A glycine, lacking any side chain to shield its backbone, sat in a loop between helices at the site studied here on a DUF1825 domain-containing protein from Eurybiavirus. The binder was a nanobody of 117 residues, and both chains are numbered sequentially as shown, without an antibody numbering scheme. All structures and binding effects described here came from computation, and none from experiment.

Target sequence: MKFFQSEVVQQELHQMQELYMDINKMGLMLSLDQKKEQLQKMMRLIEIQQTMYMRVSLSEDPEAKKLVDQVKNAAAMLGMPKEEIGPQFYDKLKENVRKMMKELPE

Starting nanobody: QVQLQESGGGLVQPGGSLRLSCAASGFTISSKAMRWYRQAPGEEREFVAFILWSIGLTNYADSVKGRFTISRDNGKNTLYLQMNSLKPEDTAVYFCVAVDPSGDESWGQGTQVTVSS

The glycine was the target's Gly79, followed in its loop by Met80 and Pro81. In the starting model, the nanobody's Ala33 and Arg35 from CDR1 met this loop, as did Phe50 and Leu52 from CDR2. Other CDR2 residues reached the neighbouring helices, while the framework residues Tyr37 and Asp62 paired with the target's Glu83 and Lys92. Each step applied one or more substitutions to the reference, meaning the best design up to that point, and was judged against it.

The first step, Asp100Ser, left predicted affinity essentially unchanged. The aspartate, in CDR3, had only grazed the target's Met77, and the serine made no consistent contact. A backbone hydrogen bond appeared elsewhere, between the nanobody's Ile55 and the target's Gln38, without evident benefit. The negative charge at this peripheral position seemed to matter little, and the starting design remained the reference.

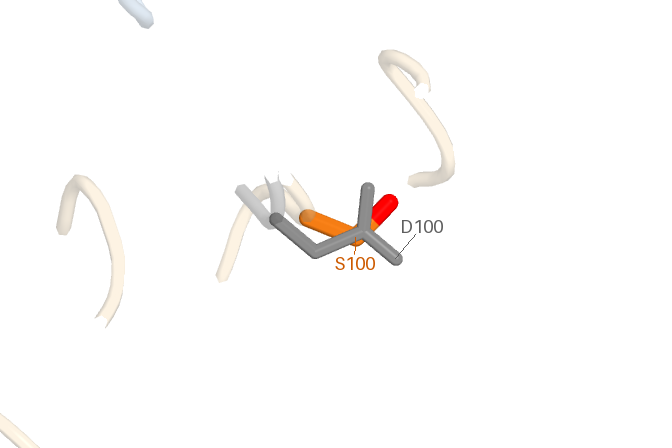
Asp100Ser is shown with the old side chain in gray and the new one in orange, and no target residue, blue in these close-ups, lies near enough to be drawn. Dashes in these pictures mark polar contacts in a single prediction; the text follows the consensus of the predictions, so the two can differ.

With Thr58Tyr, in CDR2, computed binding went up. Threonine had contributed a backbone hydrogen bond to the target's Asn96. Tyrosine preserved that bond and also rested against Asn96 and Met100. A flat aromatic ring is well suited to covering a flexible methionine on a helix surface, and the added burial plausibly explained the gain in this background. Tyr58 was carried forward.

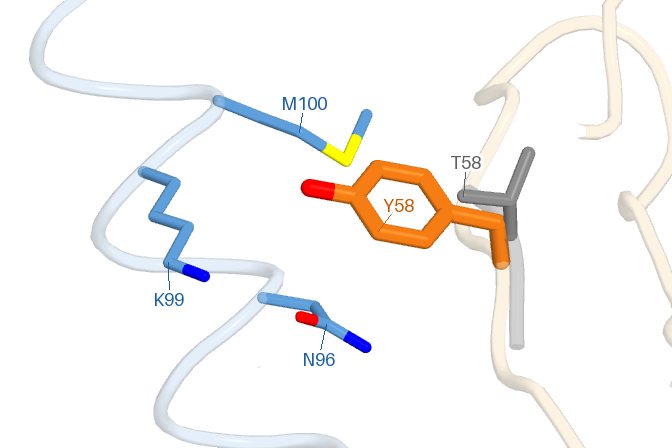
Thr58Tyr is shown beside the target's Asn96, Lys99 and Met100.

Ile55Leu was predicted to diminish binding sharply. The isoleucine, also in CDR2, had lain against Gln38, Leu39 and Met42 on one target helix, whereas the leucine variant could not be placed on the target with confidence. The two side chains are equally large and similarly hydrophobic, differing in where they branch. Shape or loop conformation may therefore have been involved, but the contacts did not explain so large a loss. The reference kept Ile55.

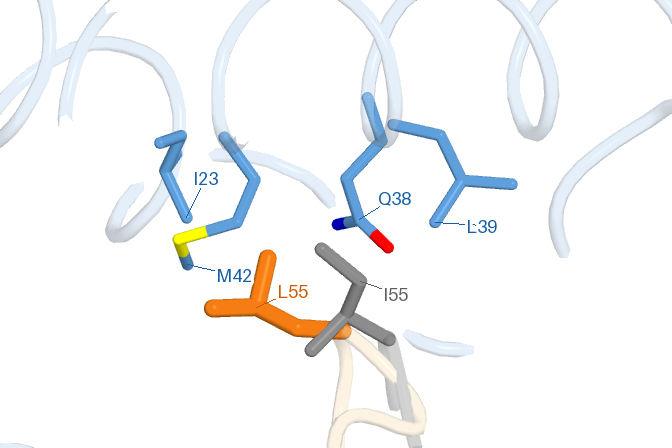
Ile55Leu is shown with the target's Ile23, Gln38, Leu39 and Met42.

After Arg35Val, predicted affinity was far lower. Arginine had donated a hydrogen bond to the backbone of the target's Gly79 and leaned on Pro81; with valine, no reliable complex emerged. An exposed backbone carbonyl is a natural partner for a long side chain ending in hydrogen-bond donors. Valine is short and has no such donor, so it probably left the loop without an anchor. Arg35 was retained.

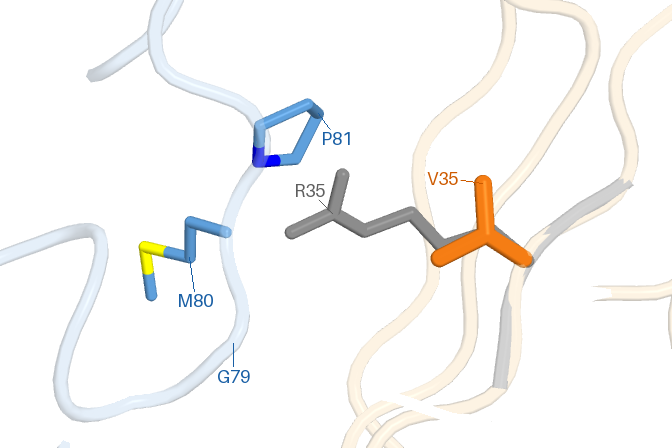
Arg35Val, laid onto the earlier design's pose, is shown with the target's Gly79, Met80 and Pro81.

The next step combined Ala33Val + Tyr58Thr, and computed binding fell steeply. Ala33 had sat directly against the target's Gly79, and Tyr58 had covered Asn96 and Met100, but the variant's binding mode was unresolved. Since threonine at 58 had been compatible with a well-defined complex in the starting design, crowding of the glycine loop by valine was the likelier cause. Valine was not tested alone, however, so this remained an inference. Neither substitution was kept.

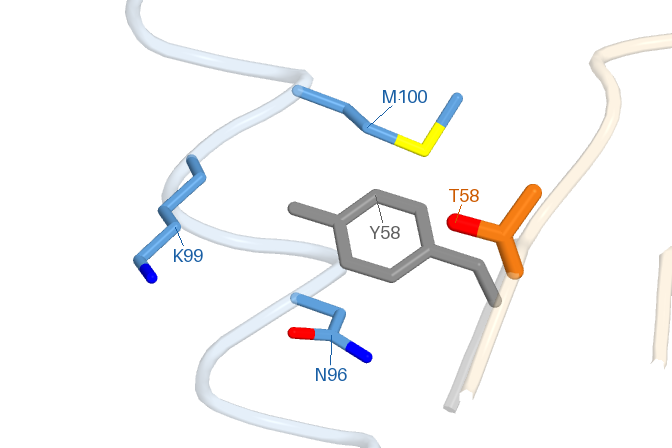
Tyr58Thr, one substitution of the pair, is shown near the target's Asn96, Lys99 and Met100.

Leu57Ile lowered predicted affinity by a wide margin. In the reference, this CDR2 leucine reached into a largely hydrophobic patch formed by the target's Met42, Leu93, Asn96, Val97 and Met100. No dependable placement was found for the isoleucine variant. Moving the branch next to the backbone changes both the outline of a side chain and the conformations open to its loop, and either could have spoiled a close fit. Leu57 stayed.

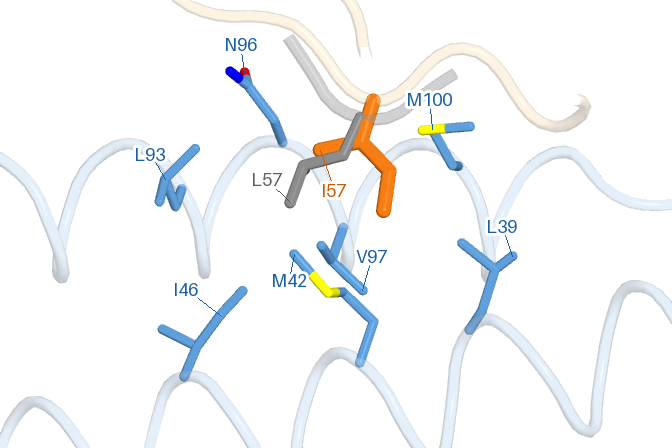
Leu57Ile is shown among target residues including Met42, Leu93, Asn96, Val97 and Met100.

For Leu52Phe, the prediction was a severe drop in binding. Leucine had nestled against the target's Leu78, Gly79 and Met80, and the phenylalanine variant had no well-defined position on the target. Both residues are nonpolar, which suggested that the greater bulk and rigidity of the ring did not suit this spot beside the loop. The reference was unchanged.

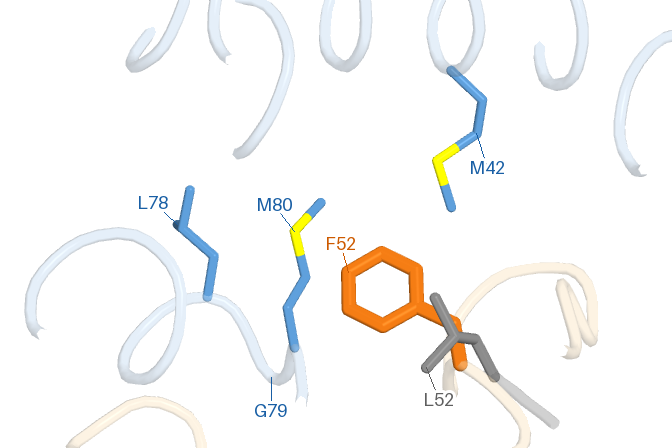
Leu52Phe is shown with the target's Met42, Leu78, Gly79 and Met80.

Arg35Lys + Leu57Pro sent computed binding far down. The hydrogen bond from Arg35 to the target's Gly79 and the hydrophobic contacts of Leu57 had both been present in the reference, but the variant gave no trustworthy model in which to follow them. Lysine keeps the positive charge while losing the reach and planar donor group of arginine. Proline restricts the backbone and cannot extend as leucine does toward the target's Met42 and Val97. Either might have been responsible, and both were discarded.

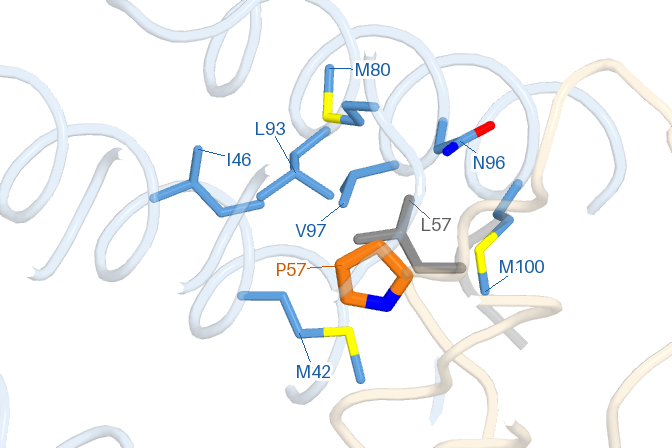
Leu57Pro, one substitution of the pair, is shown with target residues including Met42, Leu93, Val97 and Met100.

Together, Phe50Ile + Tyr58Phe were predicted to diminish binding greatly. Phe50 had spanned the target's Met80, Pro81, Phe89 and Leu93, linking the loop to a helix, while Tyr58 had lain over Asn96 and Met100. The arrangement of the variant on the target was uncertain. Phenylalanine at 58 removed only a hydroxyl, which the backbone hydrogen bond did not need, whereas isoleucine at 50 removed a broad ring from a hydrophobic cluster. The latter seemed more disruptive, although the step could not separate them. The pair was dropped.

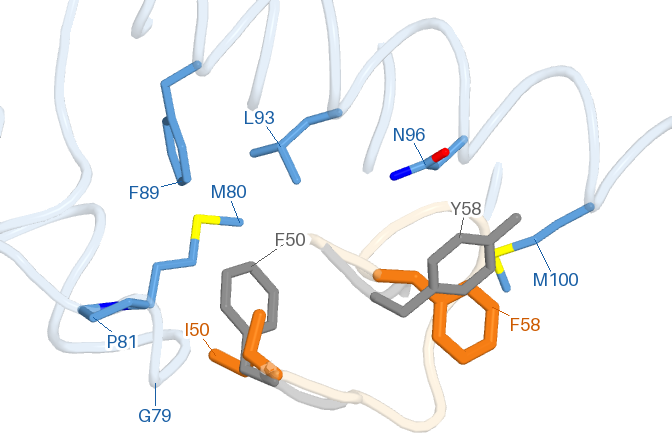
Phe50Ile + Tyr58Phe, laid onto the earlier design's pose, is shown with target residues including Met80, Pro81, Phe89, Leu93, Asn96 and Met100.

Predicted affinity was higher with Ser31Gln. This CDR1 position touched the target's Leu28 both before and after the substitution. The longer glutamine may have offered the leucine more surface while leaving its amide in solvent, but no new partner appeared, and the contacts alone did not account for the improvement. Gln31 joined Tyr58 in the reference.

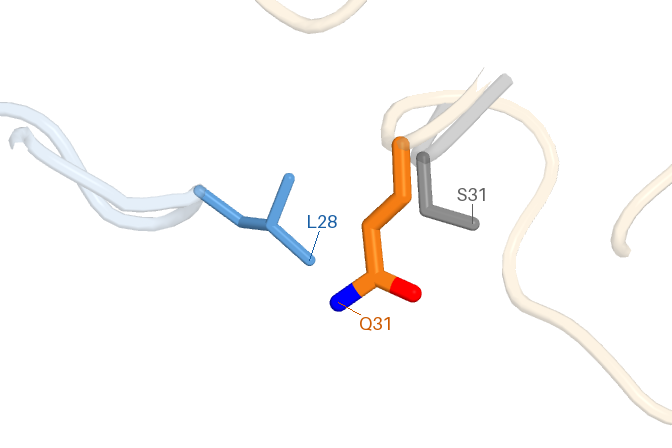
Ser31Gln is shown next to the target's Leu28.

When Arg35Lys + Asn59Asp was introduced, computed binding went down drastically. Arg35 had bonded to the target's Gly79 backbone and Asn59 had rested on its Leu93, but the variant could not be modelled convincingly in complex. Aspartate would have put a negative charge against a hydrophobic side chain, where shedding water is costly. Lysine had now appeared in two unfavourable pairs, consistent with a need for arginine, though it was never examined alone. The reference retained both original residues.

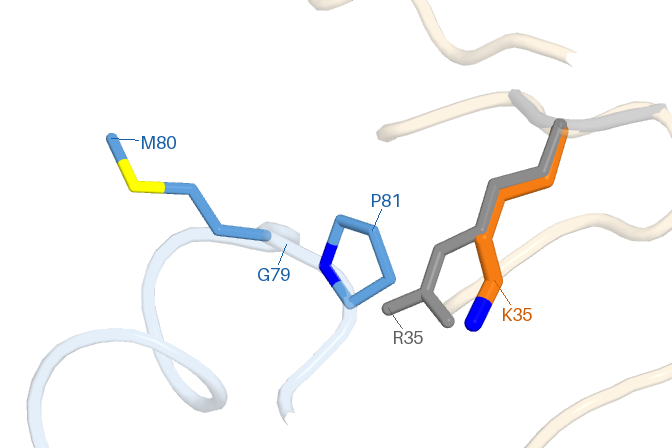
Arg35Lys, one substitution of the pair, is laid onto the earlier design's pose beside the target's Gly79, Met80 and Pro81.

Leu52Tyr gave a much lower predicted affinity. In this reference the leucine contacted the target's Gly79 and Met80, and with tyrosine the location of the nanobody became doubtful. A hydroxyl could in principle have bonded to the loop backbone, yet the result resembled that for phenylalanine, again pointing to the shared ring as the difficulty. Leu52 was kept.

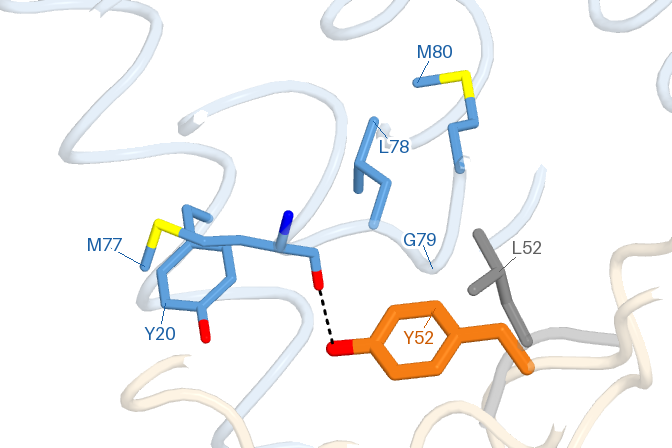
Leu52Tyr is shown with the target's Tyr20 and the stretch from Met77 to Met80.

A large fall in computed binding followed Leu57Phe. Leucine had been lodged against the target's Met42 and Leu93, and the phenylalanine variant yielded no credible bound structure. Because isoleucine had also fared badly here, hydrophobicity was evidently insufficient. The space between the target's helices appeared to prefer the particular length and branching of leucine, which remained in place.

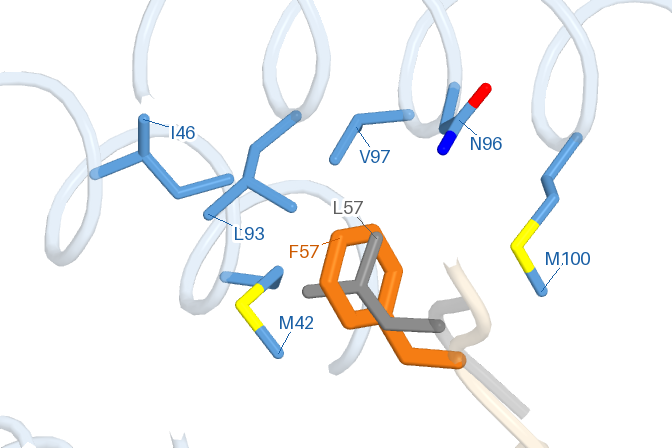
Leu57Phe is shown among target residues including Met42, Ile46, Leu93 and Val97.

Ile55Leu + Pro101Gly was predicted to boost binding. Leu55 kept the contacts of isoleucine with the target's Gln38, Leu39 and Met42 and extended to Leu30 and Lys35. In CDR3, Pro101 had brushed the target's Tyr20 and Met77, and glycine stayed only marginally in touch with Met77. The nanobody's Trp53 also shifted, leaving the target's Asn24, meeting Met42 and Leu45, and forming a hydrogen bond to the backbone of Leu78. Meanwhile, the nanobody's Leu52 lost contact with Met80, and its Leu57 with Met42.

The contrast with the earlier result for Ile55Leu alone was striking. A more flexible CDR3 may have let CDR2 settle differently, but Gln31 had also been added in the meantime, and Pro101Gly was never tested separately. Neither substitution could therefore be given sole credit, and both entered the reference.

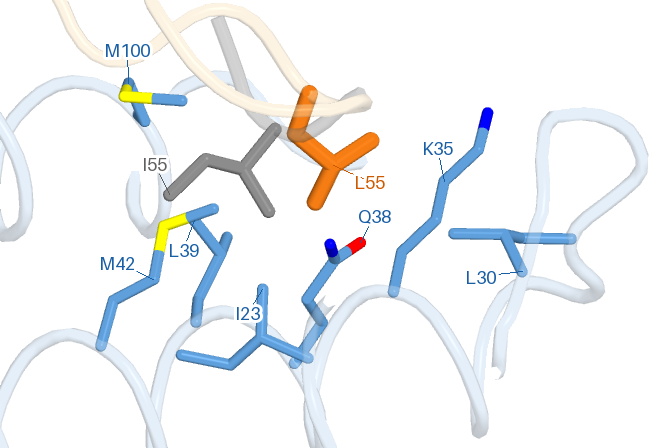
Ile55Leu, one substitution of the pair, is shown with target residues including Leu30, Lys35, Gln38, Leu39 and Met42.

Tyr58Thr, restoring the starting residue, raised predicted affinity. The backbone hydrogen bond to the target's Asn96 survived, while the ring's contacts with Asn96 and Met100 disappeared. Elsewhere, the nanobody's Trp53 reached the target's Ile46, and its Leu57 gained Met42 and Asn96. Tyrosine had helped in the original background, but in the altered one a smaller residue apparently allowed its neighbours to seat more closely. The value of a side chain here thus depended on its surroundings. Thr58 was adopted.

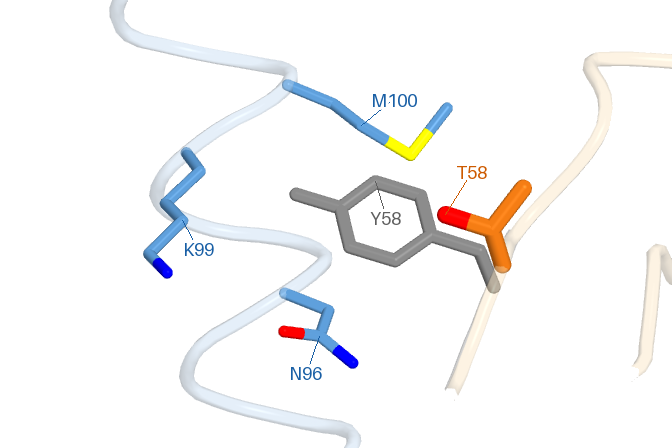
Tyr58Thr is shown beside the target's Asn96, Lys99 and Met100.

With Leu52Trp, computed binding dropped steeply. Leucine had touched the target's Gly79; tryptophan instead met Leu45 and Met80 and hydrogen-bonded to the backbone of Leu78. In the process, the nanobody's Trp53 lost its own bond to that backbone and its contacts with Ile46 and Met80. New hydrogen bonds from Arg35 to the target's Met80 backbone, from Trp53 to Asn24 and from the Leu55 backbone to Gln38 did not compensate. The added ring seemed to displace a better-placed neighbour, in keeping with the poor results for the other aromatic residues at 52, and it was rejected.

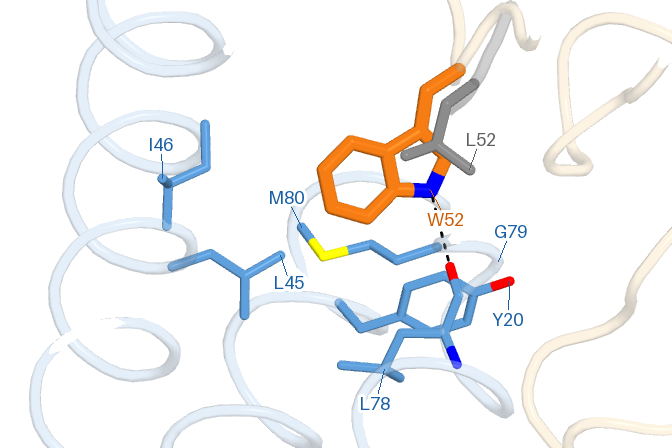
Leu52Trp is shown with the target's Tyr20, Leu45, Ile46, Leu78, Gly79 and Met80.

The best design overall was the reference obtained by restoring Thr58, which differed from the start by Ser31Gln + Ile55Leu + Pro101Gly. Its predicted affinity was far higher than that of the starting nanobody, and its interface was modelled with confidence. Neither Gln31 nor Gly101 was among its steady contacts, so any contribution from them may have been indirect.

Final nanobody: QVQLQESGGGLVQPGGSLRLSCAASGFTISQKAMRWYRQAPGEEREFVAFILWSLGLTNYADSVKGRFTISRDNGKNTLYLQMNSLKPEDTAVYFCVAVDGSGDESWGQGTQVTVSS

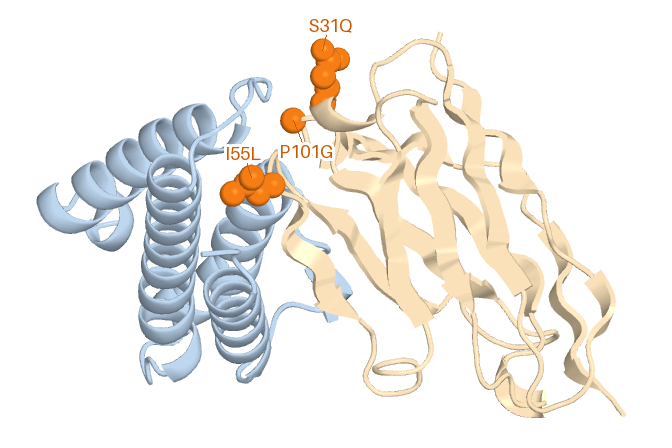
The whole final complex is shown with the target in pale blue, the nanobody in pale orange and the side chains that differ from the start as orange spheres.

Taken together, the predictions favoured a binder that gripped the target's glycine loop and fitted CDR2 closely against the adjoining helices. At the loop, they favoured the long hydrogen-bond donor Arg35 and the compact aliphatic Leu52. Small Ala33 against Gly79, aromatic Phe50 over Pro81, Phe89 and Leu93, and neutral Asn59 beside Leu93 and Asn96 also appeared preferable, although these were varied only in pairs. At the helices, the preferred residues were leucine at 57, against Met42 and Val97, and leucine at 55, against Leu39 and Met42, the latter only in the company of Gln31 and Gly101. Position 58 bonded to Asn96 through its backbone, with threonine favoured in the final setting.

Several contacts in the best model were never tested by substitution. The nanobody's Trp53 lay among the target's Tyr20, Ile23, Met42, Leu45, Ile46 and Met80 while bonding to the Leu78 backbone. From the framework, Phe47 met Pro81 and Glu84, Tyr37 bonded to Glu83, and Asp62 formed a salt bridge with Lys92, although Lys65 sat near the like charge of the target's Lys99. The predictions argued against aromatic rings at 52, a ring or a shifted branch at 57, and removal of the donor at 35, and they repeatedly favoured hydrophobic side chains of matching shape over those that merely added bulk.